Scientist: The target is ribosome-binding factor A from Pseudomonadota: MPKEYKRTQRVGEMIQRDLADIIRRDINDSSLGMITIASVDVSPDLKYAKVYISLLANKREPAEVVALLNQAAGSLRHELAQRLTIRVTPRLHFIHDGTVEYALQLSHLIDSVVPSPLADGETDADNANNPSNDKHE

The starting design is an 88-residue minibinder: SNYEEKQRRKTLRRLRRIERKLRRKIRYLKRKGIHSKEPKQEVSSEIVNMLEKVIQYLIKTRDKNQKFLREIKRRIKRILRIVLKLNQ

Predicted complex (target, then binder):
Amino acid sequence: MPKEYKRTQRVGEMIQRDLADIIRRDINDSSLGMITIASVDVSPDLKYAKVYISLLANKREPAEVVALLNQAAGSLRHELAQRLTIRVTPRLHFIHDGTVEYALQLSHLIDSVVPSPLADGETDADNANNPSNDKHE
Amino acid sequence: SNYEEKQRRKTLRRLRRIERKLRRKIRYLKRKGIHSKEPKQEVSSEIVNMLEKVIQYLIKTRDKNQKFLREIKRRIKRILRIVLKLNQ
Repeated sequence: MPKEYKRTQRVGEMIQRDLADIIRRDINDSSLGMITIASVDVSPDLKYAKVYISLLANKREPAEVVALLNQAAGSLRHELAQRLTIRVTPRLHFIHDGTVEYALQLSHLIDSVVPSPLADGETDADNANNPSNDKHE
Repeated sequence: SNYEEKQRRKTLRRLRRIERKLRRKIRYLKRKGIHSKEPKQEVSSEIVNMLEKVIQYLIKTRDKNQKFLREIKRRIKRILRIVLKLNQ
């Protein structure tokens, strides 16, 4: 059954398109890498918009990029308001959508907490011929 | 000690609950035909945050039981693989 198209969903799509263009023009800094707007979640009262961003080929910490975008949120909202035909432009809150990156970071972290050398004992499931690389320092 | 062994079993049960929660939420998204990014990200973010707390607990307690640590790593890696697949 088709669902009604909510005004918040339509506004979110408009913001996603126009805001991506505004960010490219206003925040044209190659050191930030490629900033992509993954999705926009607009509150039911249209007062707030969560803007989820993805960072491709990023040279900076995601938290730093998010902080810069949130510092510019007022200016970006002002430019967005000039392009949209709605009466009230939502306040913008930028959020890094780095779930894949975060999951990989946790995988690396657990590897560092629990190294997997075969030198310490019997193993039944991992009988690949892995050389011991343990070195005492 | 009996206290440390009880805490290890508690930690393993916590990971089992996290994995069941993830699989249940994925089944829900499939049943509802939800393919958009936000619900998948929300599920994934919740799960990885829970996993980070388990890993930080391991770091703080400095448990050296290798059998336990290997099992924990195996379970965490499996859960992360599911999260990565969900976000492909």

How does it sit on the target?

Colleague: Every structure and outcome here is computed by structure prediction, with no binding measured. The binder's second and third helices lie against a target helix. Binder Val48, Ile55, Ile76, Leu80 and Leu84 cover a largely hydrophobic face that includes target Val100, Ala103, Leu106 and Ile110. Binder Glu52 hydrogen bonds to target Tyr102, while salt bridges join binder Lys37 to target Asp97, and binder Lys73 and Lys77 to target Asp111.

Scientist: With that as the current lead, what does the binder edit Val83 to Leu do in the third helix?

Colleague: Predicted binding hardly changes, so valine stays. Valine only grazes target Thr99, and leucine grazes both that residue and target Ala103, apparently burying too little extra surface to matter.

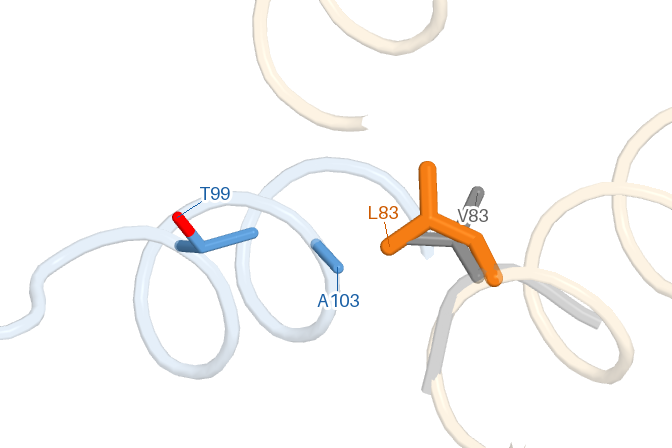
Val83 to Leu, with the old side chain gray, the new one orange, and target Thr99 and Ala103 blue. Here and below, any dashes link polar atoms that lie close in one sampled model; a bond that most other predictions lack is treated as absent in the text.

Scientist: What about Glu52 to Lys, in the second helix?

Colleague: The modelled interaction gets far weaker. Glutamate hydrogen bonds to target Tyr102 and rests against that ring and target Leu106. Lysine reverses the charge and cannot accept a hydrogen bond, which may explain the loss, though the variant has no reliable pose to inspect.

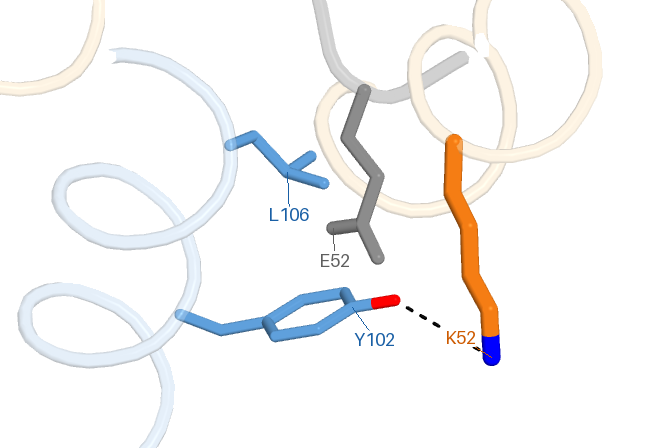
Glu52 to Lys, beside target Tyr102 and Leu106.

Scientist: And Ile76 to Ala, in the third helix?

Colleague: Predicted binding is about level, and the edit is left behind. Alanine still meets target Ile110, as isoleucine does. Nearby, binder Leu51 takes over from Ile55 against target Leu106, so a little repacking may absorb the change.

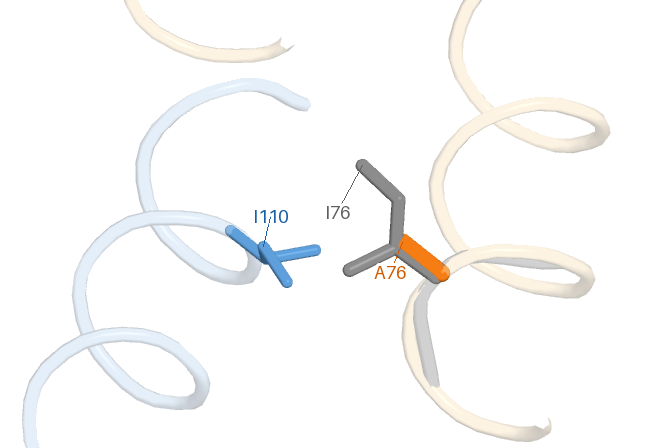
Ile76 to Ala, beside target Ile110.

Scientist: How does Leu51 to Phe fare in the second helix?

Colleague: It is predicted to diminish binding sharply. Leucine only brushes target Leu106, yet with phenylalanine the binder cannot be placed with confidence. Perhaps the rigid ring crowds the helix packing that supports the interface.

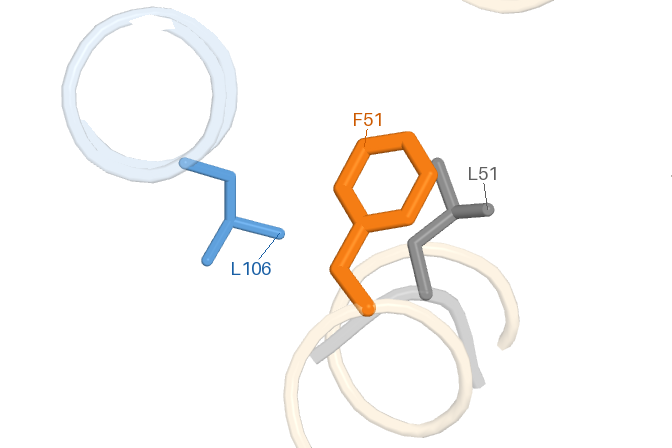
Leu51 to Phe, with target Leu106.

Scientist: Suppose the edit is Val83 to Ala.

Colleague: The modelled interaction gets weaker. Valine's faint contact with target Thr99 hardly explains that, and the alanine variant's placement is uncertain. Some hydrophobic bulk may be needed at this edge of the interface.

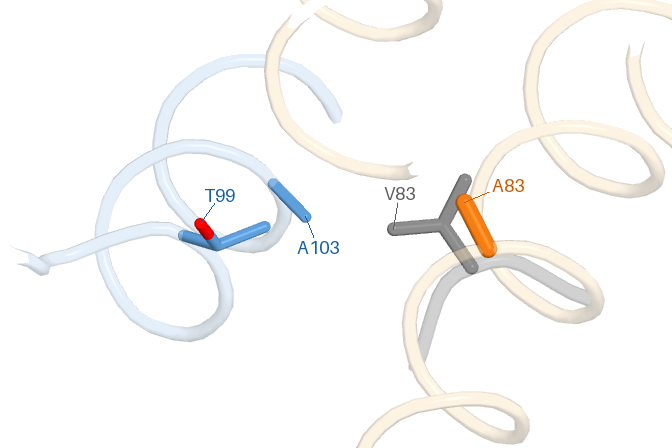
Val83 to Ala, near target Thr99 and Ala103.

Scientist: What happens with Gln41 to Lys, in the second helix?

Colleague: There is no clear change in predicted binding, so glutamine remains. It skims target Tyr52, Asp97 and Thr99, whereas lysine lies against the tyrosine and forms a salt bridge with the aspartate. However, binder Lys37 gives up its own bridge to that aspartate and settles against target Asp41, and binder Leu84 loses target Ala103. The gains and losses seem to cancel.

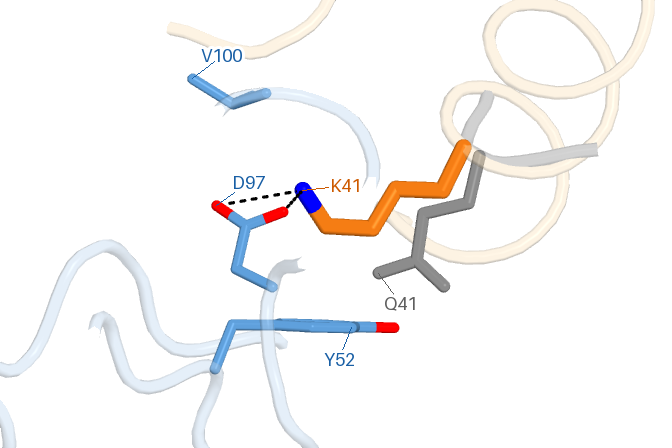
Gln41 to Lys, with target Tyr52, Asp97 and Val100.

Scientist: And Leu84 to Trp, near the end of the third helix?

Colleague: Predicted binding falls steeply. Leucine nestles among target Val100, Ala103 and Leu104, while the tryptophan variant finds no convincing pose. Its double ring is probably too large for that patch.

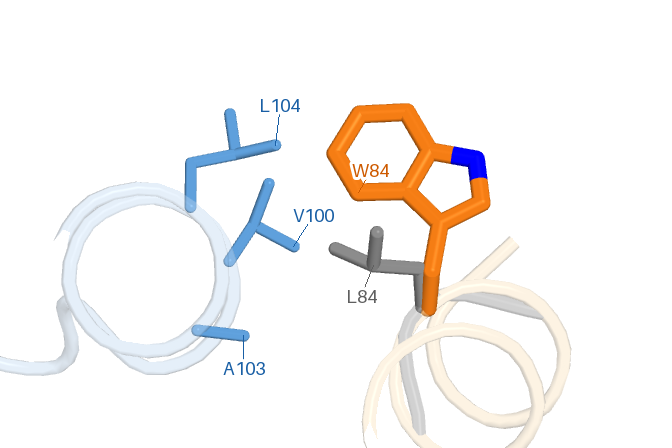
Leu84 to Trp, with target Val100, Ala103 and Leu104.

Scientist: One turn further along, what does Asn87 to Gln do?

Colleague: The modelled interaction is much the same, so the current lead stands. Asparagine scarcely reaches target Thr99 and Val100. Glutamine, one carbon longer, does rest on the valine, but this peripheral contact appears to add little.

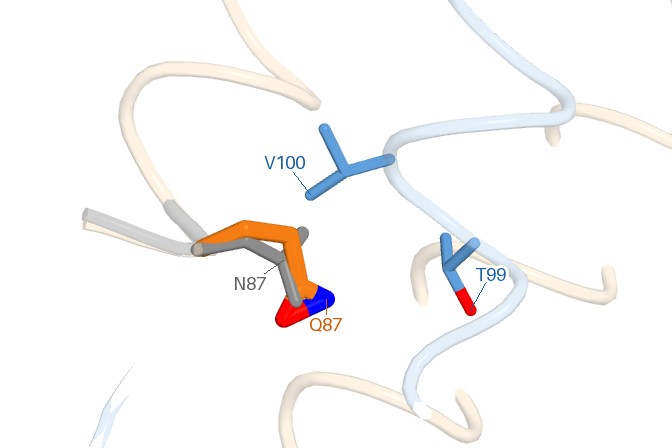
Asn87 to Gln, near target Thr99 and Val100.

Scientist: What about Leu69 to Pro, early in that helix?

Colleague: That edit is predicted to diminish binding. Leucine sits against target Val114, but proline keeps no consistent contact. The binder shifts, bringing its Phe68 onto target Val113 and Val114 while its Ile55 and Lys73 leave target Ile110. Proline lacks a backbone amide hydrogen and may distort the helix.

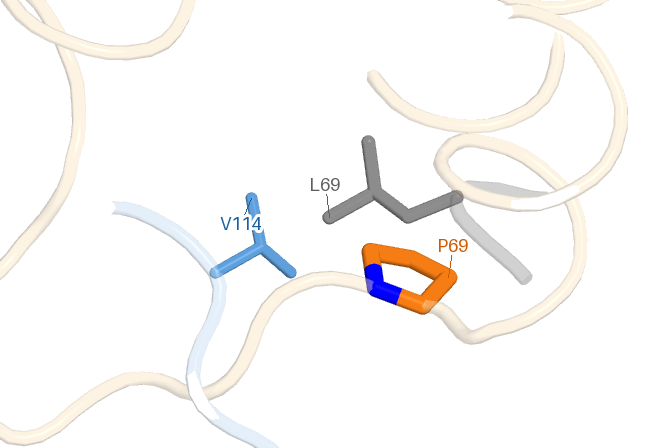
Leu69 to Pro, beside target Val114.

Scientist: How does Lys77 to Arg turn out, midway along the third helix?

Colleague: The modelled interaction weakens. Lysine both hydrogen bonds to target Ser107 and pairs with target Asp111. Arginine keeps only the salt bridge, perhaps because its broad, flat tip fits poorly between the two. A new contact between binder His35 and target Tyr5 does not make up the difference.

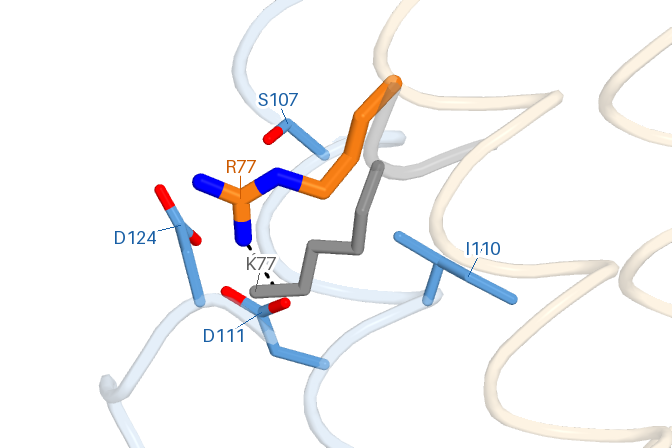
Lys77 to Arg, with target Ser107, Ile110 and Asp111.

Scientist: And Val83 to Asn?

Colleague: A large loss of binding is predicted. Valine lies just within reach of target Thr99, and the variant gives no trustworthy pose for comparison. Asparagine is similar in size but polar and a poor helix former, so the position may need to stay hydrophobic.

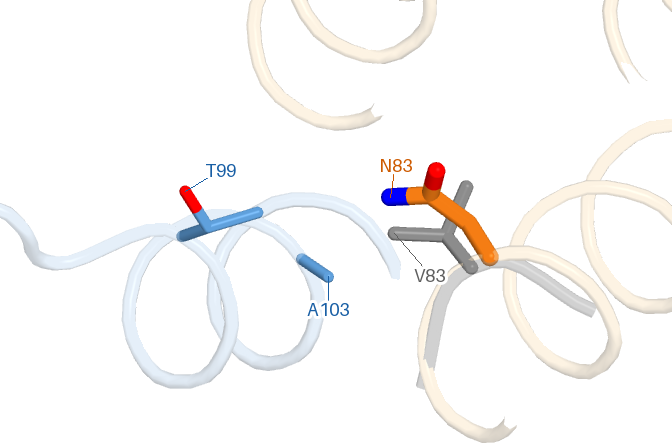
Val83 to Asn, near target Thr99 and Ala103.

Scientist: What does the trial of Leu80 to Met show, in the same helix?

Colleague: The modelled interaction becomes much weaker. Leucine occupies the middle of the interface, against target Ala103, Leu106 and Ser107, and methionine leaves the pose unresolved. Both are hydrophobic, which suggests that leucine's compact, branched shape matters.

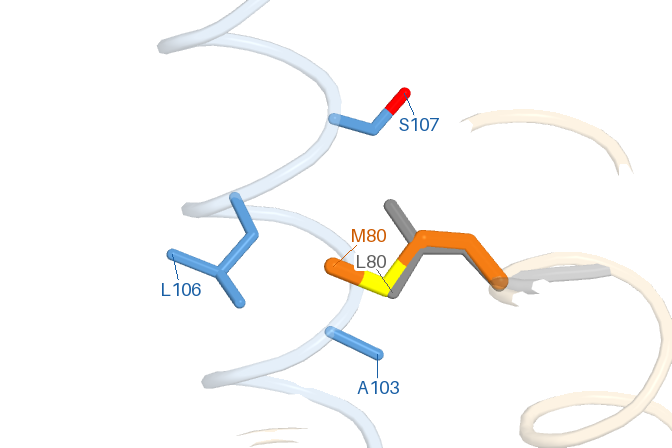
Leu80 to Met, with target Ala103, Leu106 and Ser107.

Scientist: How about Lys77 to Asn?

Colleague: It is predicted to diminish binding. Asparagine retains the hydrogen bond to target Ser107 but, being neutral, loses the salt bridge to target Asp111. Arginine gives up the opposite contact, so lysine's advantage seems to lie in making both.

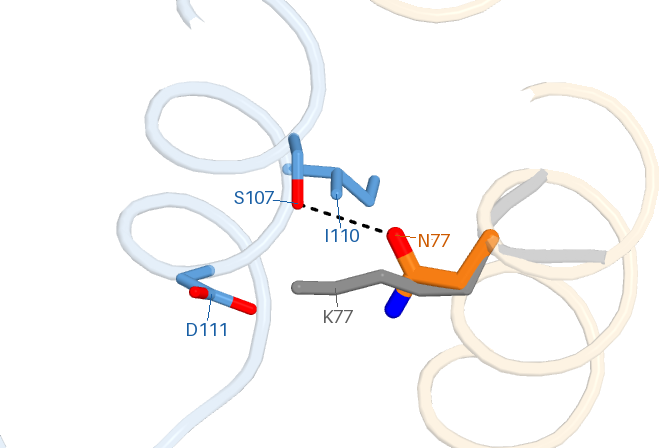
Lys77 to Asn, with target Ser107, Ile110 and Asp111.

Scientist: Back in the second helix, what does Glu52 to Ile do?

Colleague: Predicted binding drops heavily, and no dependable pose emerges. Isoleucine could offer hydrophobic surface to target Tyr102 and Leu106, but like lysine it cannot accept a hydrogen bond from the tyrosine hydroxyl. Both trials point to glutamate's role as an acceptor.

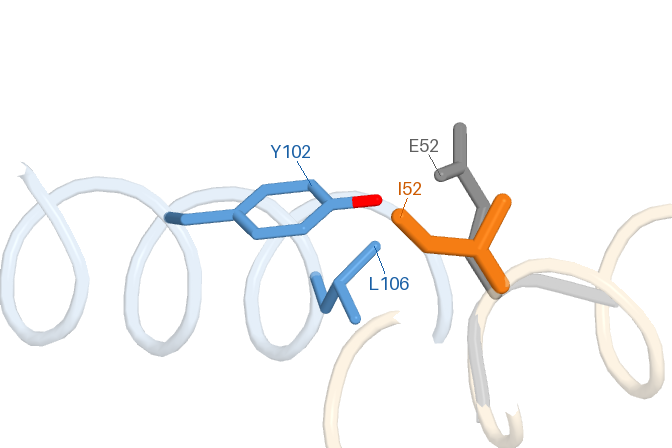
Glu52 to Ile, beside target Tyr102 and Leu106.

Scientist: And next door, Leu51 to Gly?

Colleague: The modelled interaction gets far weaker. Losing a light touch on target Leu106 seems too little to explain it, and the new contacts are uncertain. Glycine may leave a cavity and loosen the helix. Taken with the phenylalanine trial, this suggests a supporting position that needs a particular size.

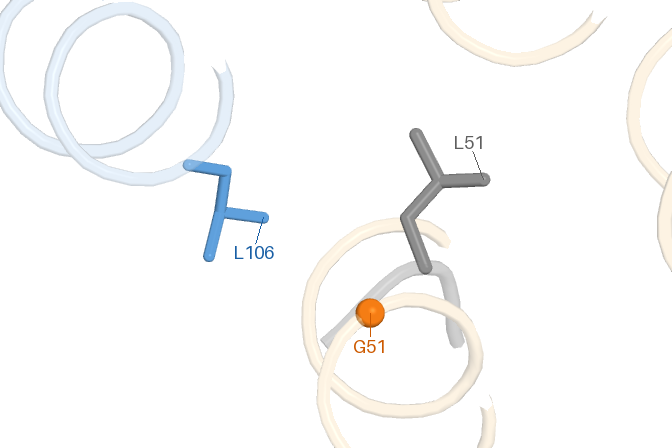
Leu51 to Gly, with target Leu106.

Scientist: What happens with Leu69 to Ile?

Colleague: Predicted binding holds about steady, so the starting design is still the current lead. Leucine meets only target Val114, while isoleucine, in a shifted pose, adds target Val113 and Pro115. Binder His35 and Gln66 also reach target Tyr5 and Pro115, respectively. Possibly offsetting this, binder Lys73 stops packing against target Val114 and trades its salt bridge with target Asp111 for a hydrogen bond to that residue's backbone.

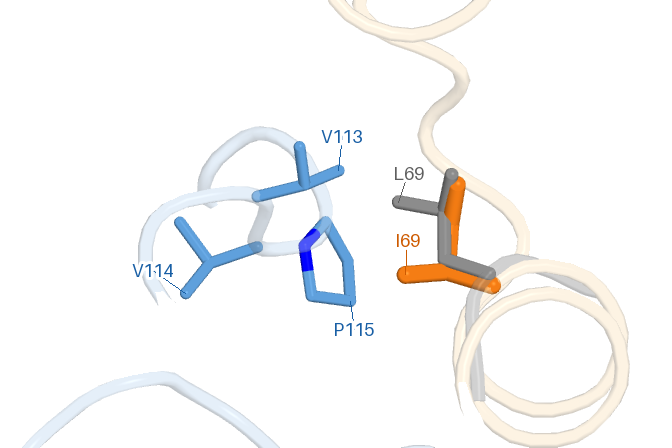
Leu69 to Ile, with target Val113, Val114 and Pro115.

Scientist: What about Lys37 to His, at the start of the second helix?

Colleague: It is predicted to boost binding greatly, and the variant becomes the current lead. Lysine offers a salt bridge to target Asp97. Histidine instead hydrogen bonds to target Ser39 and Asp97 and lies against target Tyr52 and Asp97, with a backbone hydrogen bond to target Asp41 as well. Its compact ring can donate and accept hydrogen bonds, and probably anchors this end of the binder to the target's strands.

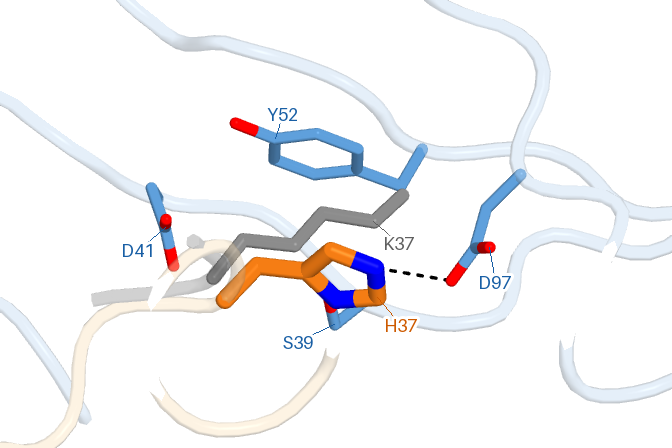
Lys37 to His, with target Ser39, Asp41, Tyr52 and Asp97.

Scientist: With His37 in place, what does Val48 to Leu do in the same helix?

Colleague: The modelled interaction gets stronger, and the edit is kept. Both side chains touch target Tyr102, Ala103 and Leu106, and binder Leu84 loses contact with target Leu104, so the contacts alone don't explain the gain. Leucine may fill the space more snugly, and it generally suits a helix better than valine.

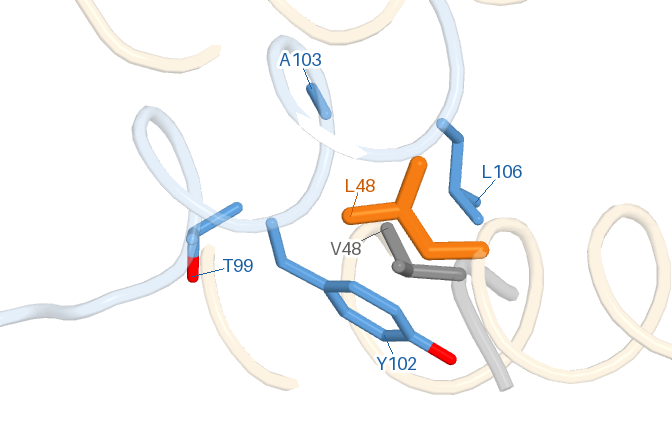
Val48 to Leu, with target Thr99, Tyr102, Ala103 and Leu106.

Scientist: Which design comes out best overall?

Colleague: The one carrying Lys37 to His and Val48 to Leu. Its interface is modelled with confidence, and its predicted binding is far stronger than the starting design's. Its sequence is: SNYEEKQRRKTLRRLRRIERKLRRKIRYLKRKGIHSHEPKQEVSSEILNMLEKVIQYLIKTRDKNQKFLREIKRRIKRILRIVLKLNQ

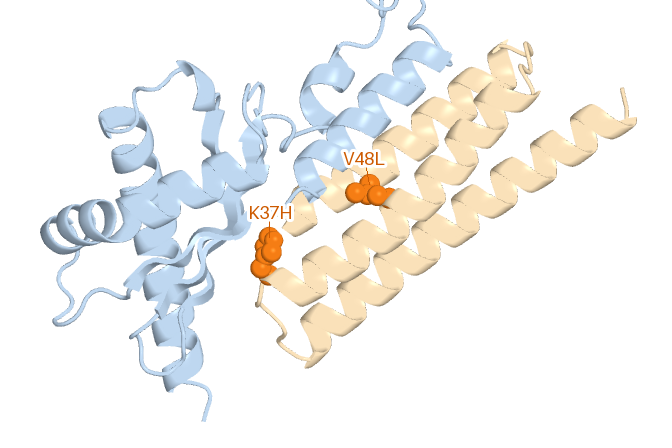
The final complex, with the target pale blue, the binder pale orange, and binder His37 and Leu48 as orange spheres.

Scientist: So what does this target want from a binder?

Colleague: The predictions favor a closely fitted aliphatic surface along the target from Val100 to Val114. On the binder, that means leucines at 48, 80 and 84, continued by Ile55, Ile59 and leucine or isoleucine at 69, while position 76 tolerates alanine. Leucine at 51 and valine or leucine at 83 appear to support this surface despite little direct contact.

Around it, they favor polar side chains that serve several partners. Binder His37 links target Ser39, Tyr52 and Asp97, binder Glu52 hydrogen bonds to target Tyr102 while covering target Leu106, and binder Lys77 engages both target Ser107 and Asp111.

They argue against large aromatics at binder positions 51 and 84, methionine at 80, glycine at 51, proline at 69, a very small or polar residue at 83, and replacements that give up the polar contacts at 52 or 77. Extra contacts bring little predicted benefit when they are marginal or come at the cost of existing ones.